# Substitutions in a minibinder against an ArsR family regulator

The target is an ArsR family transcriptional regulator from Halobacteria, and the sequence used here may represent just one domain of it.

Target sequence: MGDSEDSDDERDDTGKFTEKYPASAFLDALRNLGGAAGTADVADEIGCPQRTAYHRLSNLRDDGQIDSRQVGGAMLWVVENGG

Starting binder, 94 residues: NDEEEAEGGNGNAEDLVPIADDFVDLVSKNAGASAAVFIRGLRRLRNKARKKSRRAVRLFNRAIRRMKKVADSSASRLAERYLLRFFDLIDELA

The target's site has a helical part, including T39, Q50, R51, Y54, H55, S58 and R61, and a strand-and-loop part, including Q70, G73, A74, M75 and W77. The starting binder meets it with helix 1, the following loop and helix 4. All structures and binding outcomes here are computed predictions, not assay results.

Each design is made from the running best and compared with it. Substitutions always refer to the binder.

## Design 1: A31→H + I90→Y

Once A31→H + I90→Y is introduced, the predicted interaction weakens. Binder A31, in the loop after helix 1, nestles against target Q70, A74 and M75 and makes backbone hydrogen bonds to Q70 and G73. Binder I90, in helix 4, has no consistent contact. The variant cannot be placed reliably. Histidine may crowd the loop, but the two substitutions are not tested separately. The starting design remains the running best.

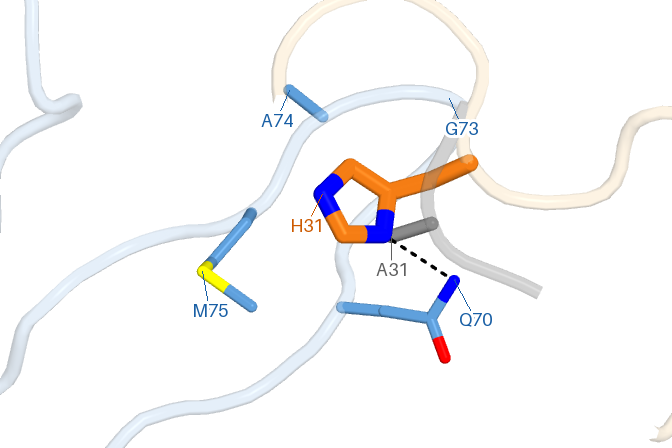
A31→H beside target Q70, G73, A74 and M75, with the old side chain gray, the new one orange and target residues blue. Dashes in these pictures mark polar contacts in a single prediction; the discussion ignores those that don't recur across predictions.

## Design 2: V17→Y + R66→E + A71→S + D91→E

Given V17→Y + R66→E + A71→S + D91→E, the model would expect greatly improved binding. In binder helix 1, Y17 rests against target R51 as valine did, and an aromatic ring offers a broader surface for arginine to lie along. In helix 4, D91 only grazed target K16, whereas the longer E91 contacts target F17. Binder positions 66 and 71 have no lasting contact before or after. The gain belongs to the group, and all four substitutions carry forward.

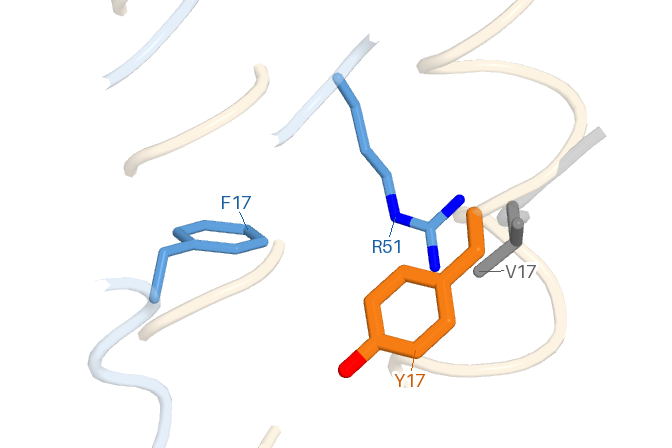
V17→Y, with target F17 and R51.

## Design 3: E80→S + F87→A

Now, when it comes to E80→S + F87→A, predicted binding gets much worse. Both positions are in binder helix 4. E80 hydrogen bonds to target Y54, leans on Y54 and M75, and forms a salt bridge with R61. F87 covers target F17, R51, Y54 and H55. With both side chains shortened, the binder sits differently, S80 meeting target G34 and A87 meeting target V71. Losing a charge pair and an aromatic surface together plausibly unseats the helix. Neither substitution is kept.

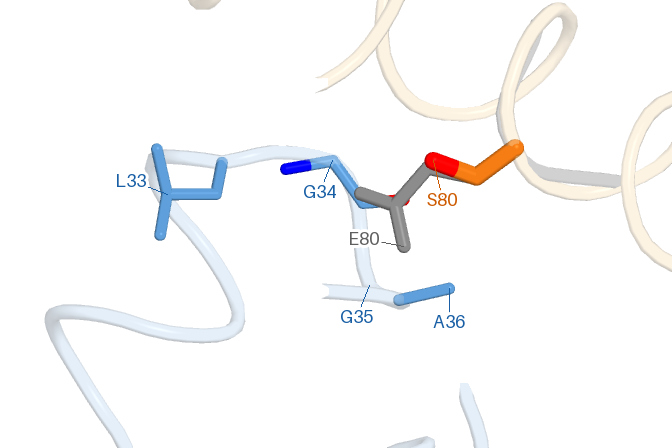
E80→S near target L33, G34, G35 and A36, with the old binder laid onto the new pose.

## Design 4: A94→T

With A94→T in place, the binder is predicted to outbind the running best. This is the binder's last residue. Alanine brushes target T14 and G15, while threonine makes no persistent contact, so the contacts do not explain the gain. T94 joins the running best.

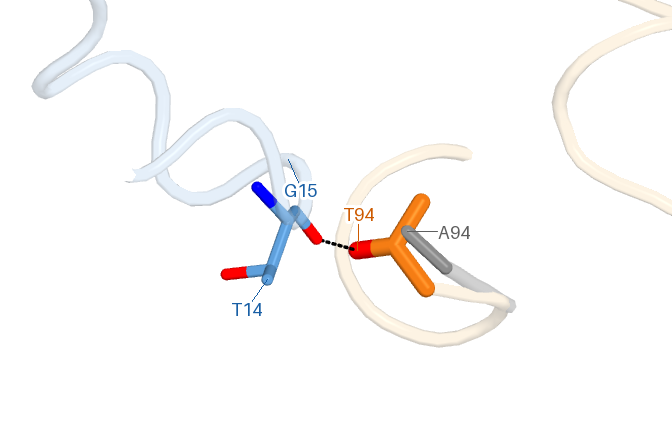
A94→T, with target T14 and G15.

## Design 5: E80→Y

Once E80→Y is introduced, the modelled interaction weakens sharply. Tyrosine can hydrogen bond, but it is bulky and uncharged, so it cannot reproduce glutamate's salt bridge to target R61. No dependable placement emerges. This single substitution suggests that binder E80's combination of charge and fit beside target Y54 matters, and glutamate stays.

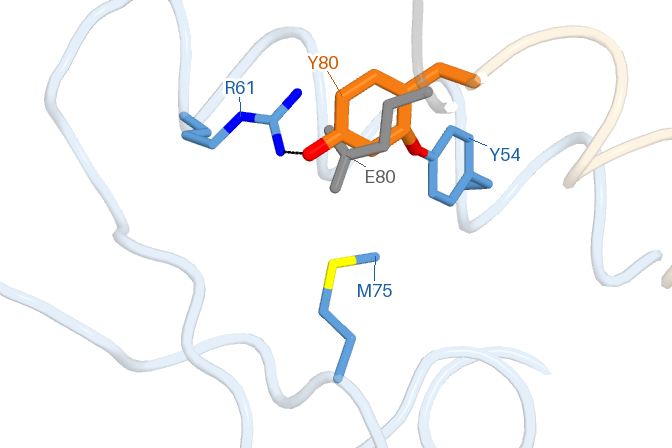
E80→Y, with target Y54, R61 and M75.

## Design 6: D25→A + K29→P + L83→I + F87→Y

Given D25→A + K29→P + L83→I + F87→Y, the model would expect greatly diminished binding. The binder shifts to another pose. In helix 1, the glancing contacts of D25 with target Q50 and K29 with G73 give way to equally faint ones around target M75. In helix 4, I83 still meets target Y54, while Y87 keeps R51 and Y54, gains Q50 and loses F17 and H55. Proline lacks a backbone NH and could distort the end of helix 1, though no single cause is isolated. The set is discarded.

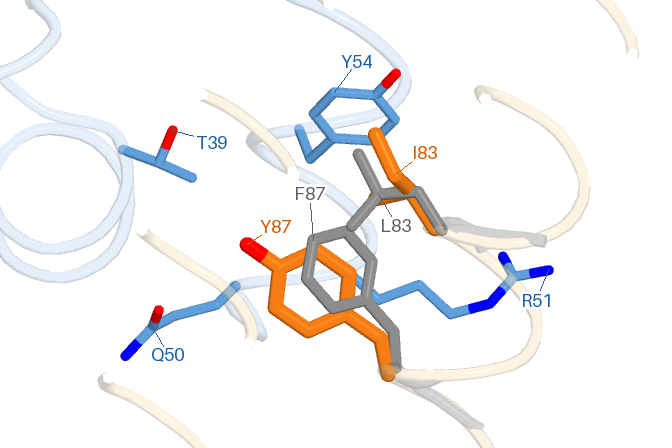
F87→Y + L83→I near target T39, Q50, R51 and Y54, with the old binder laid onto the new pose.

## Design 7: E80→L

Now, when it comes to E80→L, computed binding gets far worse. Leucine is close to glutamate in size, but its side chain can neither hydrogen bond to target Y54 nor pair with R61. The binder relocates, leaving L80 against target G35. Since both leucine and tyrosine fare poorly, hydrophobic bulk seems no replacement for the carboxylate. E80 is retained.

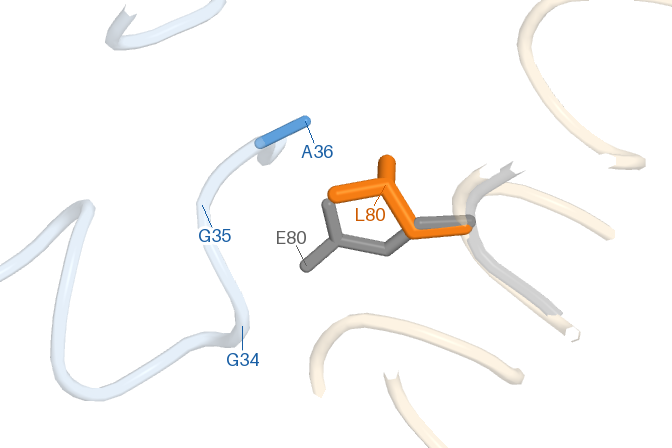
E80→L near target G34, G35 and A36, with the old binder laid onto the new pose.

## Design 8: Y17→W + D21→R + V24→K + T94→L

With Y17→W + D21→R + V24→K + T94→L in place, the binder is predicted to fall far short of the running best. Binder Y17, D21 and V24 line helix 1 and all touch target R51. D21 forms a salt bridge with it and hydrogen bonds to its backbone, and V24 also fits against target T39, Q50 and Y54. Binder T94 has no regular partner. The variant's position is too uncertain to assign contacts. Positive charges at 21 and 24 would plausibly repel R51, although the other substitutions may contribute. None is kept.

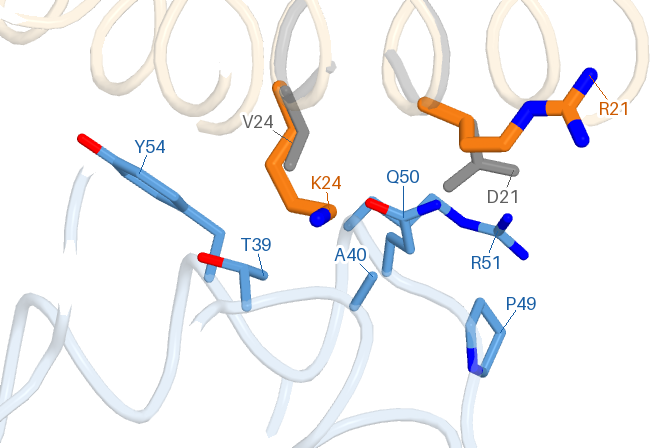
V24→K + D21→R near target T39, Q50, R51 and Y54, with the variant laid onto the earlier design's pose.

## Design 9: S28→E

Once S28→E is introduced, the predicted interaction weakens greatly. Binder S28, late in helix 1, hydrogen bonds to target T39 and pairs backbone to backbone with M75. Glutamate keeps these bonds, adds one to target Q50 and presses against T39, Y54 and M75. Elsewhere, however, binder D21 loses its packing with target R51, and binder N30 loses its backbone bond to G73. The larger side chain may wedge its neighbors away, so a richer local network need not improve the whole interface. Serine stays.

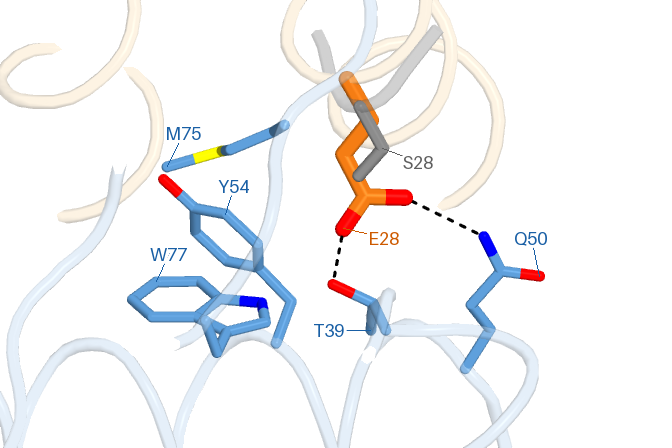
S28→E among target T39, Q50, Y54, M75 and W77.

## Design 10: Y17→V

Given Y17→V, the model would expect diminished binding. This reverses one substitution from design 2. Valine still touches target R51, but binder D21 no longer nestles against that arginine. Tyrosine therefore probably supplied part of the earlier gain, perhaps by holding R51 where D21 can lie against it. Y17 is retained.

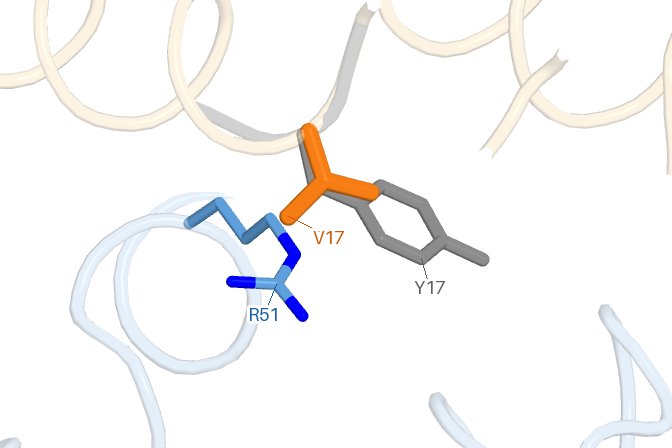
Y17→V beside target R51, with the old binder laid onto the new pose.

## Design 11: V24→T + L84→F

Now, when it comes to V24→T + L84→F, predicted binding gets much worse. Binder T24 keeps valine's contacts with target Q50, R51 and Y54 but loses T39. In helix 4, L84 only skims target Y54 and S58, whereas F84 lies against both and H55. Binder Y17 gains a backbone hydrogen bond with target R51 and binder S28 reaches Y54, but binder F87 loses Y54. The new ring may displace F87, or threonine's hydroxyl may be ill suited to a snug nonpolar contact. The pair is dropped.

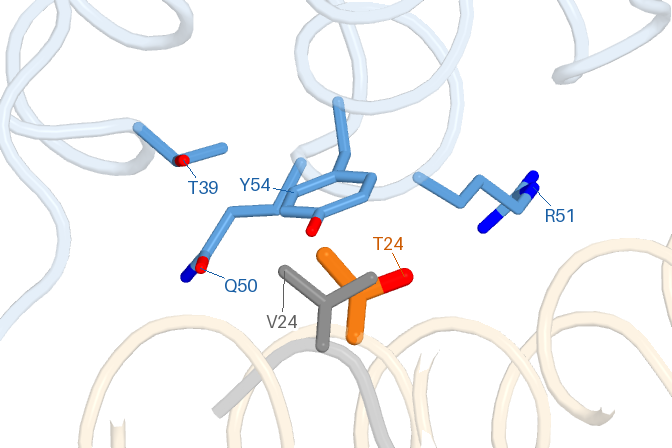
V24→T among target T39, Q50, R51 and Y54.

## Design 12: N47→R + E91→T

With N47→R + E91→T in place, the binder is predicted to outbind the running best. Binder position 47, in helix 2, has no sustained target contact with either side chain, and T91 gives up glutamate's contact with target F17. Both substitutions make the binder more positive, which might suit an acidic target overall, but no direct contact accounts for the gain. Both carry forward.

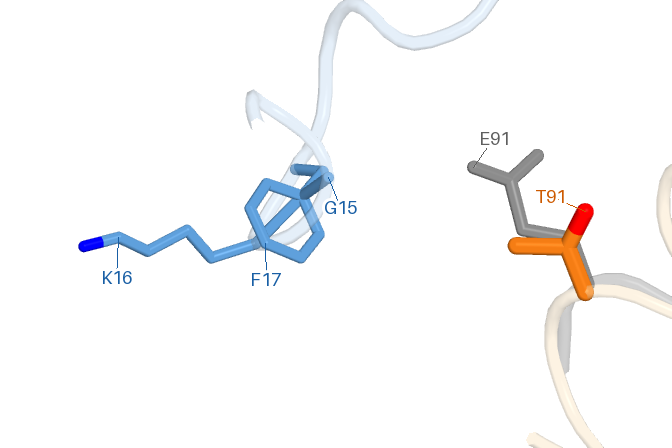
E91→T, with target G15, K16 and F17.

## Design 13: V27→L + A31→I

Once V27→L + A31→I is introduced, the modelled interaction weakens substantially. In binder helix 1, L27 meets target Y54 as valine did, and in the loop I31 preserves alanine's packing and backbone bonds around target Q70, G73, A74 and M75. Binder V24, however, trades target R51 for T39. Added bulk may nudge helix 1 out of position, although either substitution could be responsible. Both are set aside.

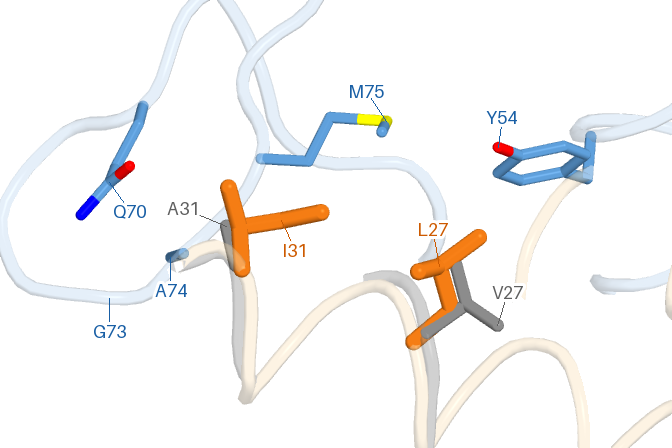
A31→I + V27→L near target Y54, Q70, G73, A74 and M75, with the old binder laid onto the new pose.

## Design 14: D21→E

Given D21→E, the model would expect severely diminished binding. Binder D21 engages target R51 through packing, a salt bridge and a hydrogen bond to its backbone. Glutamate keeps the charge and adds just one methylene, yet the binder can no longer be placed with confidence. Charge alone is evidently insufficient, and aspartate's shorter reach may be what lets it meet side chain and backbone together. D21 stays.

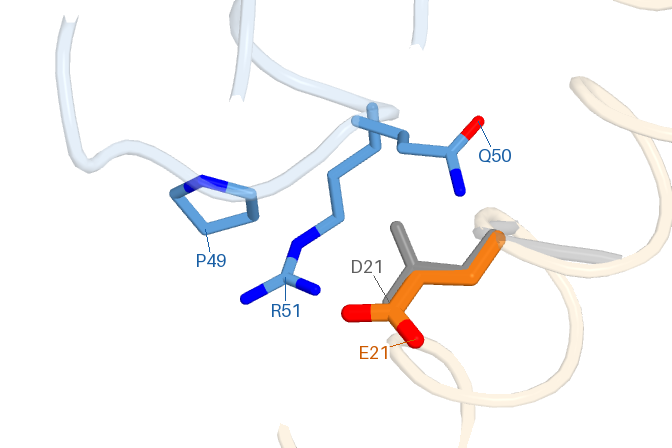
D21→E near target P49, Q50 and R51, with the variant laid onto the earlier design's pose.

## Design 15: L83→D

Now, when it comes to L83→D, computed binding gets far worse. Aspartate still touches target Y54, but it sets a charge where leucine offered the ring a nonpolar surface. Binder F87 also loses Y54. New contacts from binder S28 to target T39, E80 to M75 and L84 to Y54 do not compensate. Partly burying a carboxylate close to binder E80 is a likely cost, and leucine is retained.

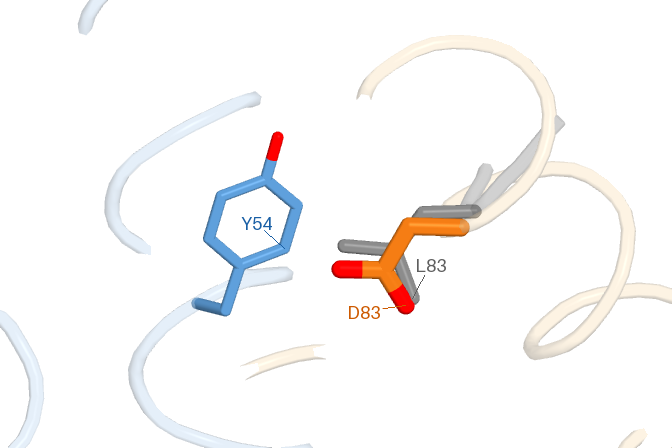
L83→D beside target Y54.

## Design 16: E80→L + L84→F

With E80→L + L84→F in place, the binder is predicted to underperform the running best by a wide margin. Helix 4 loses E80's bonds to target Y54 and R61, along with L84's light touch on S58. In the altered pose, binder L80 meets target A36, and F84 meets L76 and V78. E80→L alone already moved the binder in design 7, and phenylalanine does not rescue it. Neither is kept.

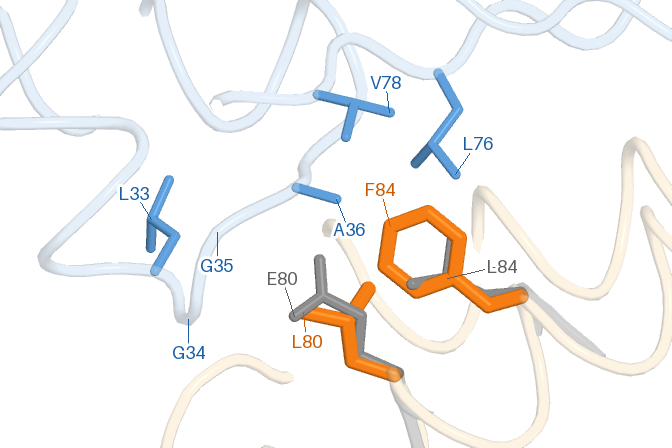
E80→L + L84→F near target G35, A36, L76 and V78, with the old binder laid onto the new pose.

## Design 17: D25→E + S28→T + L83→I + F87→Y

Once D25→E + S28→T + L83→I + F87→Y is introduced, the predicted interaction weakens greatly. Binder position 25 remains marginal to target Q50, and I83 still touches Y54. Binder T28 keeps the backbone bond to target M75 and adds packing with T39, Y54 and M75. Binder Y87 retains target R51 and H55 and hydrogen bonds to the R51 backbone, but both it and binder V27 lose Y54. These individually conservative changes may together disturb the fit around that ring. The set is discarded.

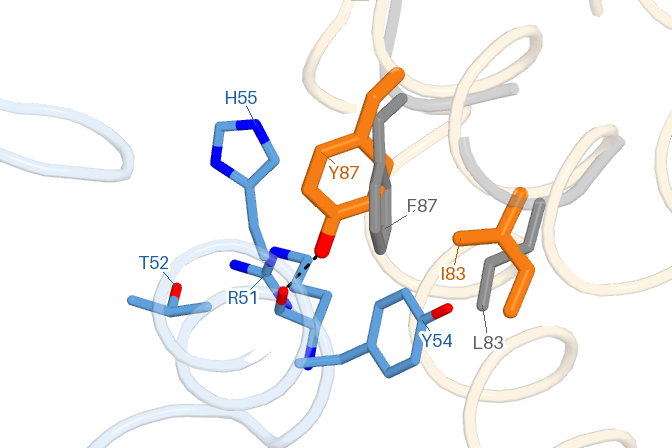
F87→Y + L83→I, with target R51, T52, Y54 and H55.

## Design 18: D21→V + E80→Q

Given D21→V + E80→Q, the model would expect greatly diminished binding. The substitutions remove the acids that pair with target R51 and R61. The binder settles elsewhere, with V21 lacking a stable partner and Q80 touching target G35 and hydrogen bonding to the backbone of V79. Glutamine preserves glutamate's shape without its charge, but its effect cannot be separated from that of valine. The running best is unchanged.

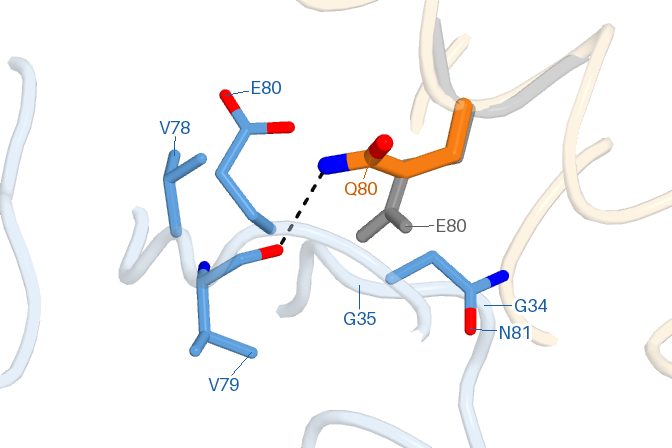
E80→Q near target G34, G35, V78 and V79, with the old binder laid onto the new pose.

## The final design

Design 12 is the best overall, with a confidently modelled interface and predicted binding far better than the start. Relative to the starting binder, it carries V17→Y + N47→R + R66→E + A71→S + D91→T + A94→T.

Final sequence: NDEEEAEGGNGNAEDLYPIADDFVDLVSKNAGASAAVFIRGLRRLRRKARKKSRRAVRLFNRAIREMKKVSDSSASRLAERYLLRFFDLITELT

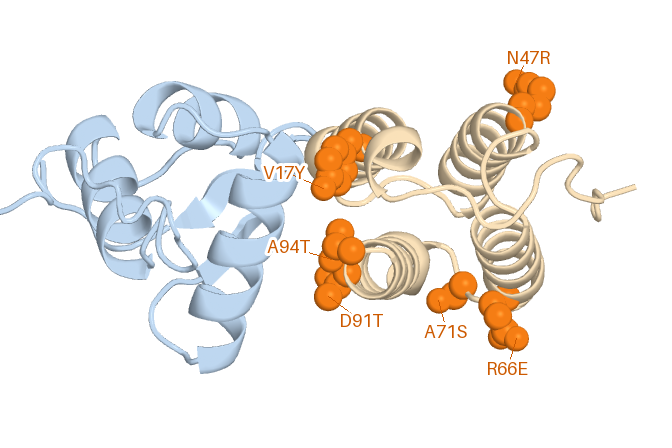
The final complex, with the target pale blue, the binder pale orange and side chains that differ from the start as orange spheres.

## What this target wants from a binder

The predictions favor a binder that surrounds target R51 and Y54, with an acid paired to each of R51 and R61. At R51, they favor aspartate at binder position 21, where even glutamate is poorly tolerated, and tyrosine over valine at 17, with A20 alongside. At binder position 80, they favor glutamate, which links target Y54 and R61. Every design that replaces it has a different or uncertain pose.

Around target Y54, the preferred surface is nonpolar, formed by binder V24, V27, L83 and F87, with F87 also spanning R51 and H55. The direct evidence is against a charge at 83, while the other preferences rest on combined substitutions. Toward the target's strands, the predictions favor small side chains at binder S28 and, less certainly, A31. With N30, these residues make backbone hydrogen bonds to target M75 and G73.

The changes to avoid are removing or lengthening the acid at 21, replacing the acid at 80, placing a charge at 83 and adding bulk that disturbs neighboring contacts. Apart from Y17, the substitutions retained in the final design make no steady contact with the target, so the predictions favor preserving the central contacts while exploring the positions around them.